Substitutions in a minibinder designed against a DUF3102 domain-containing protein

Target, a DUF3102 domain-containing protein from Alphaproteobacteria: MTSSTANVRVRVKAYKKAIAEFHDALAALRHRIEETKGEISMVEQAALSLEEVEAKIDAWISQRAANWDCFGRVFASPKSAGPDADLDPFKVSEYSDINRLPLALCALVPERIKAAFLADAKQALEAAPMAMTSTERREKLEQMRSDLFTLEVDEERMICDAEEAGLDVDRRPDADPRAVLAVDDEPEGADEEANDDDAAMIDRVAGDDHRLRNHLTRAIKVDDD

Starting binder: MKVIRLLERLIKTSKYYKKKLPKYFKSHVERFIEYLEEEIPKSKSKKSKRLMKAVIKYLEEQL

A model of the two together, with the target as the first chain:
Amino acid sequence: MTSSTANVRVRVKAYKKAIAEFHDALAALRHRIEETKGEISMVEQAALSLEEVEAKIDAWISQRAANWDCFGRVFASPKSAGPDADLDPFKVSEYSDINRLPLALCALVPERIKAAFLADAKQALEAAPMAMTSTERREKLEQMRSDLFTLEVDEERMICDAEEAGLDVDRRPDADPRAVLAVDDEPEGADEEANDDDAAMIDRVAGDDHRLRNHLTRAIKVDDD
Amino acid sequence: MKVIRLLERLIKTSKYYKKKLPKYFKSHVERFIEYLEEEIPKSKSKKSKRLMKAVIKYLEEQL
């Protein structure tokens, strides 16, 4: 084995090791992406806090109580004076056969309705230990979605680096297009100093794509509306 | 010049999907179109809006 042949074999082994390490790192990053998506789903599905549940029950009861029309006035009509009159104040609706009994219950016995709902809801919250307030949920989701975006940008950077090095690496079908588009593979500042005219802008986007160039050229010709 | 860099990157990426991931090309291009449709009302430049709309029409022809 010549020294030149031995040097090539060493470099091939190093290359194979680097490829394996890249794929291991990418797989770990993709695992973290899937974990983060799962954590977001759990926070989205987490129960309300007890205080929010109570406020929700109060609002639900108050809304229905406010819409209760007793309709006791139907008993004042002489047309319905007989004992055989088919009077049902719960069915007297100008608009539909909406069940009016829940409205009456919320208006007449709101405390008993609330107590029953709250006791049952408390029992459900004991089975759902990740309860949080809406503010906590919103803040946590915002942070976790930001973390997810960063991970996906890091994934895209790894893929772009690998492609530059000649590796053929597939993107996930569900990759976030905003993260994919966020990777800037040009030096910062160099393009900002250039002041492109219309032809230069079309050349940058279209390249040698004749169809795209035609679309962009027509769009540039249109005056402001 | 963010819009021109965005469009340049988007076109490069869409051609990547067409060549390397043809099975997923349609779904990815549809997501790119949705992205551009969200960005158009945010843009202050009528020229940028027209360029983004032109790219959308081009992408729709690929579907």
């Amino acid at each position: 084995m010549t020294s030149s042949t031995a040097n090539v074999r060493v470099r091939v082994k190093a290359y194979k090791k680097a490829i394996a390490e890249f794929h291991d790192a990418l797989a770990a990053l993709r695992h973290r992406i899937e974990e983060t998506k799962g954590e977001i789903s759990m926070v989205e599905q987490a129960a309300l806090s007890l205080e929010e549940v109570e406020a929700k029950i109060d609002a639900w009861i108050s809304q229905r109580a406010a819409n209760w029309d007793c309709f006791g006035r139907v008993f004042a009509s002489p047309k319905s004076a007989g004992p055989d009159a088919d009077l049902d104040p719960f069915k007297v609706s100008e608009y539909s056969d909406i069940n009016r009994l829940p409205l009456a219950l919320c208006a007449l016995v709101p405390e008993r309705i609330k107590a029953a709902f709250l006791a049952d809801a408390k029992q459900a919250l004991e089975a759902a230990p990740m309860a949080m307030t809406s503010t906590e949920r919103r803040e946590k989701l915002e942070q976790m979605r930001s973390d997810l975006f960063t991970l996906e940008v890091d994934e895209e950077r790894m893929i772009c680096d690998a492609e530059e090095a000649g590796l053929d690496v597939d993107r996930r079908p569900d990759a976030d297009p905003r993260a994919v588009l966020a990777v800037d593979d040009e030096p910062e500042g160099a393009d900002e100093e250039a002041n492109d005219d219309d032809a230069a802008m079309i050349d940058r986007v279209a390249g040698d794509d004749h169809r795209l160039r035609n679309h962009l050229t027509r769009a540039i010709k249109v005056d402001d509306d | 010049m963010k819009v021109i860099r965005l469009l340049e990157r988007l076109i490069k990426t869409s051609k990547y999907y067409k060549k390397k991931l043809p099975k997923y090309f349609k779904s990815h291009v549809e997501r790119f179109i949705e992205y551009l449709e969200e960005e158009i009302p945010k843009s202050k430049s009528k020229k940028s809006k027209r360029l983004m709309k032109a790219v959308i029409k081009y992408l729709e022809e690929q579907l």

All structures and outcomes below are computed predictions, and none has been tested by experiment.

1. The binder mutant Tyr35→Asn, Lys47→Gln, Glu61→Asp ranks far lower than the starting design, which remains the incumbent. Asn35 keeps contact with target Leu181 but not Arg178, and the shorter Asp61 loses the hydrogen bond to target His215. Gln47 trades a salt bridge with target Asp198 for a hydrogen bond and leaves Ile220. Any of these losses may contribute.

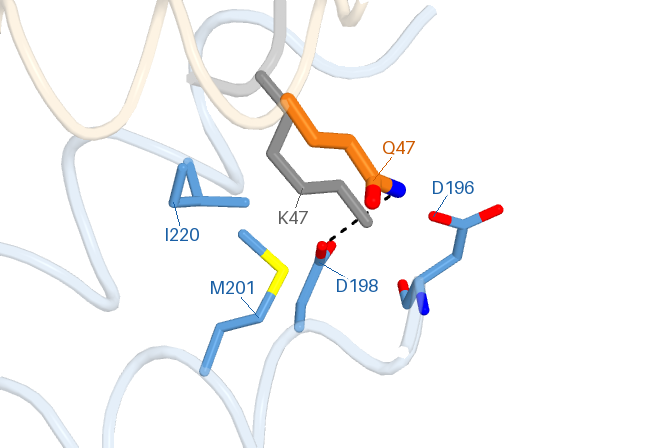
Lys47→Gln near target Asp198 and Ile220, with the old side chain gray, the new one orange and target residues blue. Only one of the repeated predictions is pictured each time, with dashes for its possible hydrogen bonds; the text follows the consensus of the predictions, so the two can differ.

2. Ile4→Leu, Tyr16→Met and Lys57→Gln together rank lower. Leu4 adds target Val205 to its contacts with Met201 and Arg204, Met16 still lies against target Arg171, and Gln57 only grazes target His215. These small changes do not clearly explain the drop.

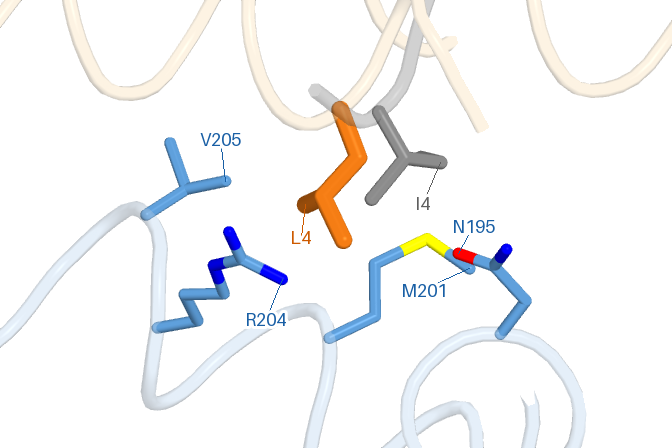
Ile4→Leu beside target Met201, Arg204 and Val205.

3. Leu10→Ala with Tyr17→His also ranks below the incumbent. Leu10 packs against target Leu181, which alanine scarcely reaches, and His17 loses the tyrosine's faint contact with target Arg171. Reduced hydrophobic cover of Leu181 is a plausible cause.

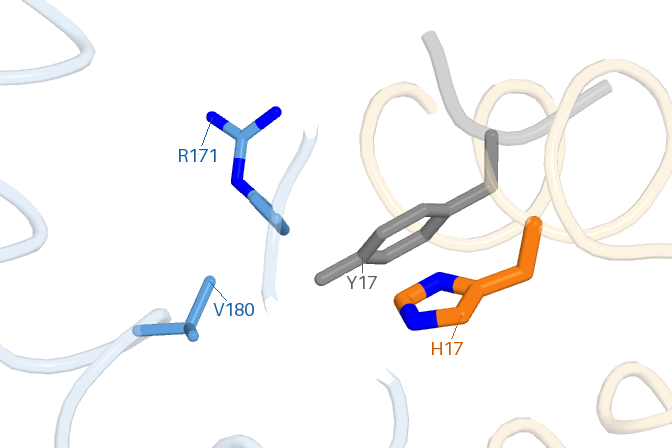
Tyr17→His with target Arg171 and Val180.

4. Arg5→Glu with Leu10→Gly ranks far lower, and no reliable bound arrangement is predicted. Glutamate puts a negative charge where Arg5 pairs with target Asp191. Glycine removes the side chain that meets target Leu181 and tends to destabilize helices. Either could be responsible.

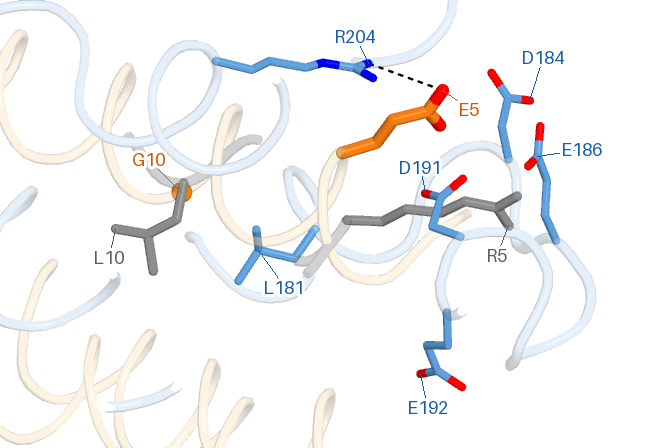
Arg5→Glu and Leu10→Gly with target Leu181, Asp184, Glu186 and Asp191.

5. The mutant Lys15→Ile, Glu61→Gln ranks lower. Isoleucine cannot replace the salt bridge from Lys15 to target Asp209 and makes no lasting contact. Gln61 retains the hydrogen bond to target His215 but carries no charge. Each substitution removes a charge, and their effects cannot be separated.

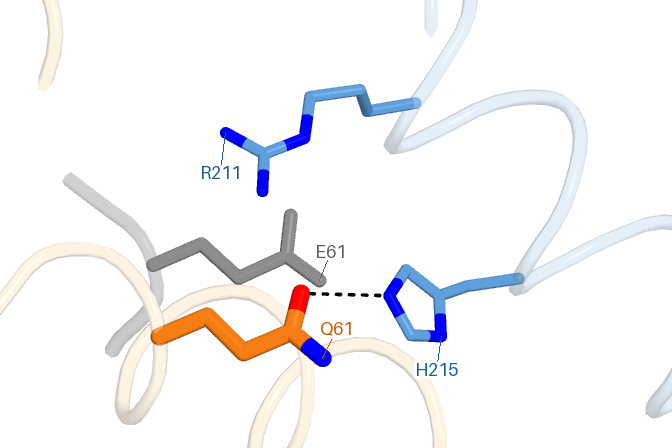
Glu61→Gln near target Arg211 and His215.

6. Arg9→Lys with Thr13→Val ranks higher and becomes the incumbent. Lys9 preserves the salt bridge to target Glu156 and the hydrogen bonds to the backbone of Val180 and Val183, while its packing moves from Leu181 to Val180 and Asp185. Val13 meets target Val180 as threonine does, but a methyl in place of the hydroxyl may better suit that nonpolar neighbor. Binder Tyr16 also gains a hydrogen bond to target Asp170. Neither substitution can be credited alone.

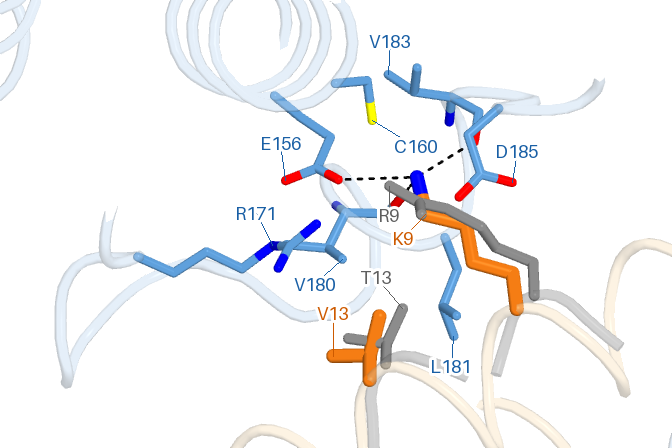
Arg9→Lys and Thr13→Val among target Glu156, Val180, Val183 and Asp185.

7. Combining Ile4→Val, Glu38→Arg and Tyr58→Asn gives a lower rank. The smaller Val4 keeps target Met201 but loses Arg204. Arg38 abolishes a salt bridge with target Arg178, whose charge it now shares. Asn58 still touches target Leu212 and His215 but loses Arg211 and the tyrosine's hydrogen bond to Asp209. Binder Lys15 parts from Asp209 as well.

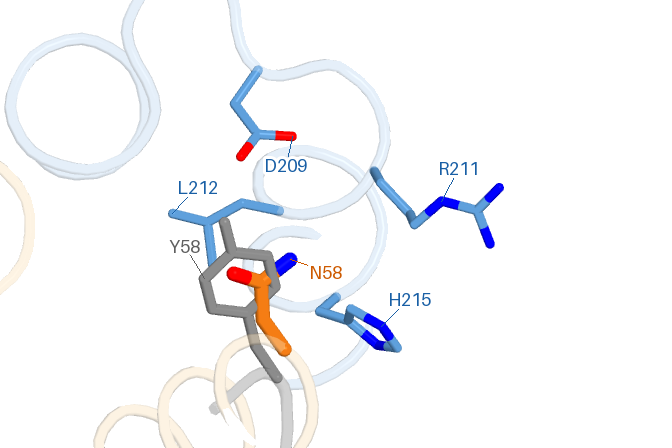
Tyr58→Asn with target Asp209, Arg211, Leu212 and His215.

8. Lys15→Phe, Leu21→Met and Phe32→Met leave the rank about level, and the incumbent stays. Met32 covers target Pro177 and Leu181 as phenylalanine does, suggesting that a ring is not required. Met21 settles against target Pro173. Phe15 gives up the salt bridge to target Asp209, so that pair is either dispensable or offset by gains elsewhere.

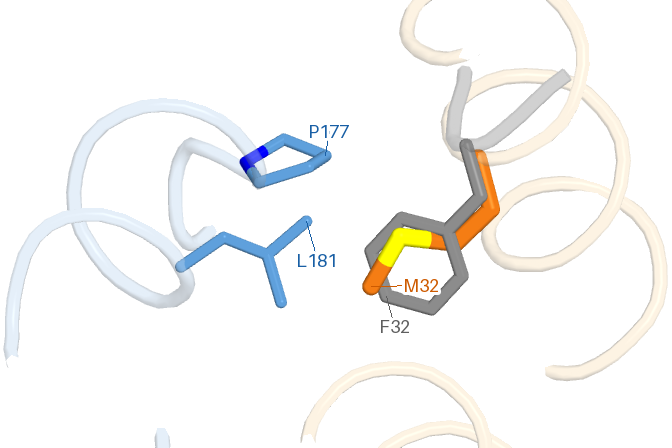
Phe32→Met against target Pro177 and Leu181.

9. The mutant Glu8→Asp, Tyr16→Phe, Lys57→Arg ranks far lower. Asp8 keeps the salt bridge to target Arg204, and Arg57 makes only marginal contact with target His215. Lacking a hydroxyl, Phe16 loses the hydrogen bonds to target Asp170 and the Arg171 backbone. That loss may matter, as may aspartate's poorer fit to a helix, but the contacts do not fully explain so large a fall.

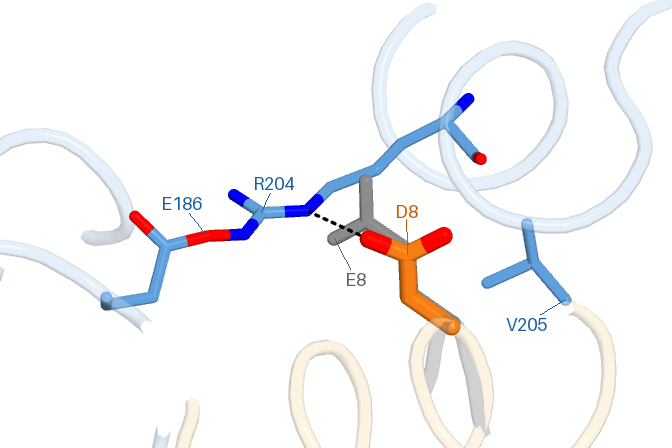
Glu8→Asp near target Glu186 and Arg204.

10. Arg5→His, Lys12→Leu and Tyr16→Pro rank far below the incumbent, with no dependable placement on the target. The substitutions remove the positive charges that pair Arg5 with target Asp184 and Asp191, and Lys12 with target Asp185. Proline cannot supply the hydrogen bonds of Tyr16 and probably disrupts the binder's first helix.

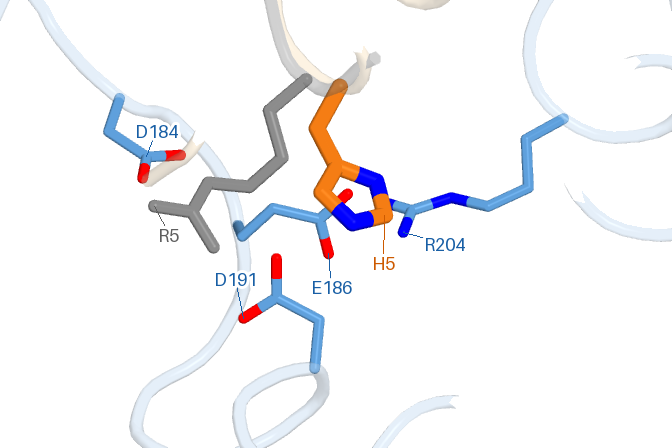
Arg5→His, overlaid on the earlier design's pose, with target Asp184, Glu186 and Asp191.

11. With Tyr16→Arg, Lys20→Arg and Ser27→Gln, the mutant ranks higher, and all three pass into the new incumbent. Where tyrosine hydrogen-bonds to target Asp170, Arg16 forms salt bridges with both Asp168 and Asp170 and hydrogen-bonds to the Val169 backbone. Arg20 keeps lysine's bridges to the same aspartates and adds packing on Asp170, while Gln27 just brushes target Pro173. More positive charge at this acidic loop is the likeliest explanation, though no substitution is tested alone.

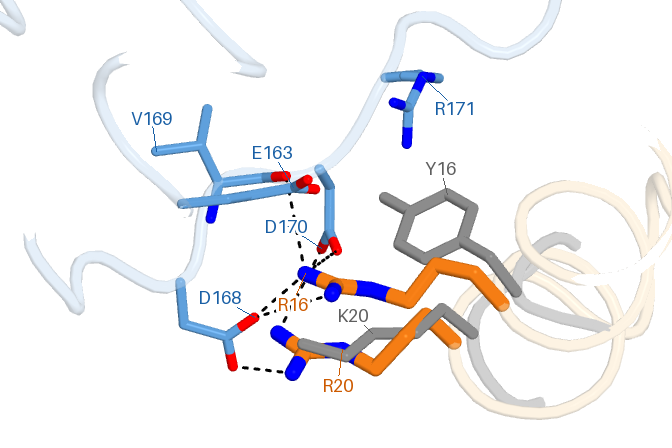
Tyr16→Arg and Lys20→Arg beside target Asp168, Val169 and Asp170.

12. Arg31→Met with Tyr35→Phe ranks about the same and is not retained. Met31 stays against target Pro177 but loses a hydrogen bond to the Ala175 backbone. Phe35 keeps target Arg178 and Leu181. Packing thus appears to matter more here than the polar groups removed.

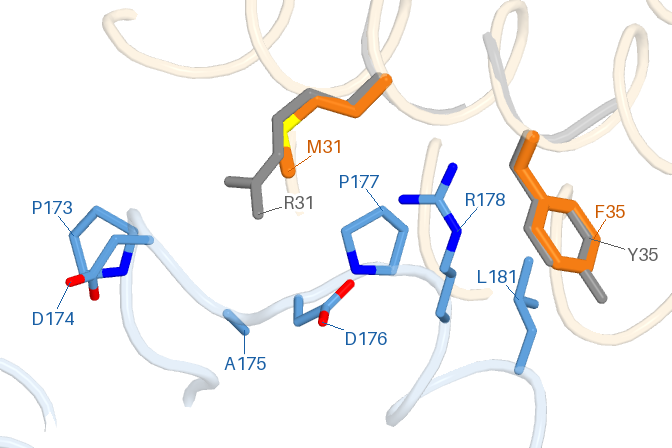
Arg31→Met and Tyr35→Phe with target Ala175, Pro177, Arg178 and Leu181.

13. Lys12→Arg, His28→Met and Gln62→Asn make little difference to the rank, so the incumbent stands. Arg12 keeps the salt bridge to target Asp185 but not to Glu163. Met28 loses the hydrogen bond to the target Pro173 backbone, and Asn62 lightly touches target Arg211. The losses may be minor, or balanced by gains such as binder Arg5 pairing with target Asp191.

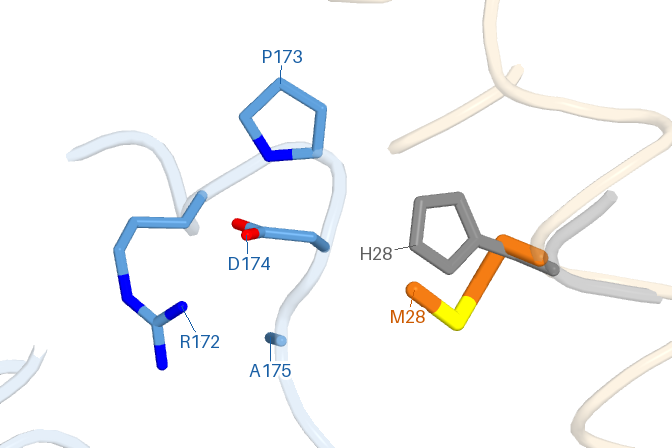
His28→Met near target Pro173 and Ala175.

14. The mutant Met1→Leu, Phe32→Gln, Glu38→Arg ranks far lower. The binder shifts on the target, and none of the new side chains holds a contact. Position 1 loses target Asp184, position 32 loses Pro177 and Leu181, and position 38 loses Arg178. Since methionine is tolerated at 32 in mutant 8, glutamine's polarity is a suspect, as is the charge reversal at 38.

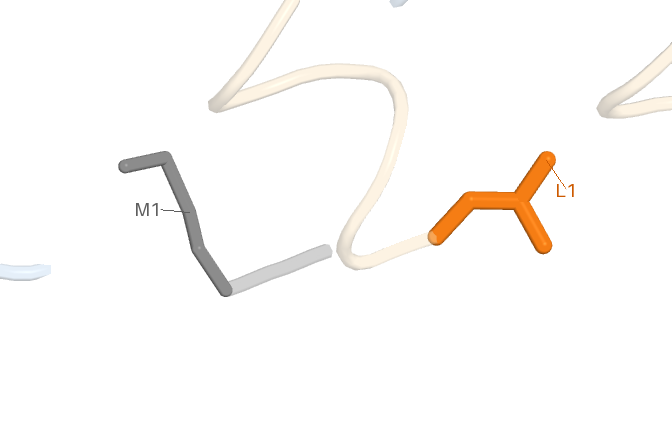
Met1→Leu, with the old binder overlaid on the new pose and no target residue near enough to draw.

15. Arg5→Glu with Val13→Ile ranks far lower, and the binder changes position. Glu5 loses the salt bridges to target Asp184 and Glu192, while the bulkier Ile13 leaves target Arg171 and Val180. Binder Lys9 also separates from target Glu156. Mutants 4 and 10 likewise replace Arg5 and fall steeply, which implicates its charge without isolating it.

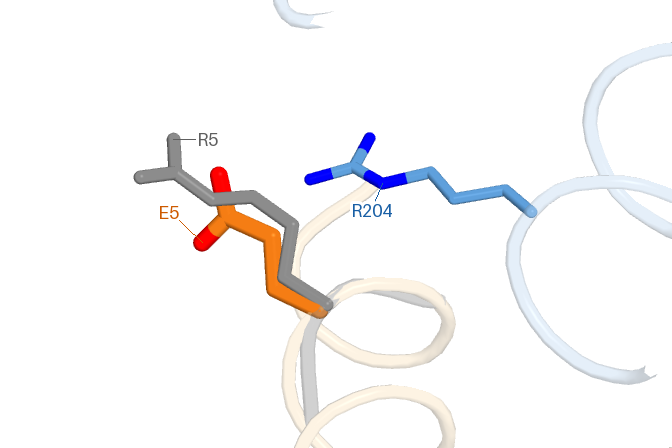
Arg5→Glu near target Arg204, with the old binder overlaid on the new pose.

16. Arg31→Phe, Tyr35→Phe and Lys47→Ala rank lower. Phe31 lies against target Pro177 and Arg178 but loses the Ala175 backbone bond, and Phe35 keeps only target Leu181. Ala47 loses target Ile220 and the salt bridge to Asp198, which binder Arg50 takes up. Because Phe35 is tolerated in mutant 12, the bulky ring at 31 or the truncation at 47 is the more probable cause.

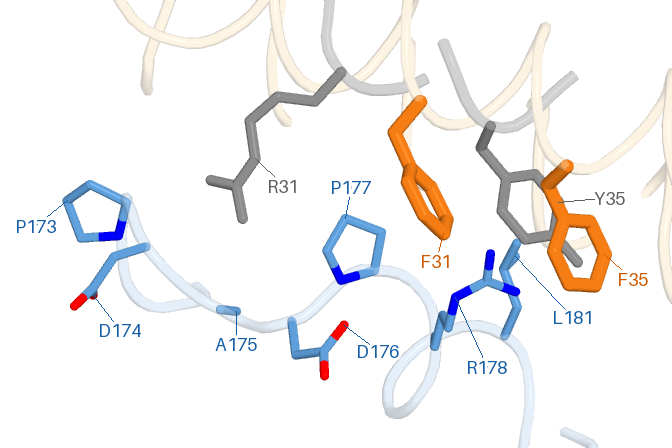
Arg31→Phe and Tyr35→Phe with target Ala175, Pro177, Arg178 and Leu181.

The best design is mutant 11, which carries Arg9→Lys, Thr13→Val, Tyr16→Arg, Lys20→Arg and Ser27→Gln. It ranks far higher than the start, and its interface is predicted with confidence.

Final binder: MKVIRLLEKLIKVSKRYKKRLPKYFKQHVERFIEYLEEEIPKSKSKKSKRLMKAVIKYLEEQL

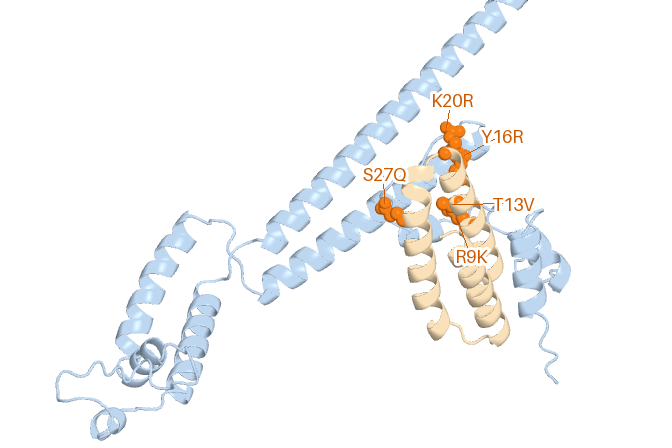
The final complex, with the target pale blue, the binder pale orange and side chains that differ from the start as orange spheres.

Against this target, the predictions favor a first helix that presents positive charges to acidic residues. Binder Arg5 pairs with target Asp184 and Glu192, Lys9 with Glu156 and Asp185, Lys or Arg at 12 with Asp185, and Arg16 and Arg20 with Asp168 and Asp170. The target's Arg204 and Arg178 are met by binder Glu8 and Glu38.

They also favor nonpolar cover of target Pro177, Val180 and Leu181, supplied by binder Leu10, Val13, Phe or Met at 32, and Tyr or Phe at 35. Binder Ile4 rests on target Met201. On the third helix, Lys47 reaches target Asp198 and Ile220, Tyr58 spans Asp209, Arg211, Leu212 and His215, and Glu61 engages Arg211 and His215. Positions 15, 28 and 31 appear more permissive.

The changes to avoid, all inferred from combined substitutions, are removing the positive charge at 5 or 47, shrinking Leu10 or Tyr58, placing a polar amide at 32 or 35, reversing the charge at 38, and putting glycine or proline within the first helix.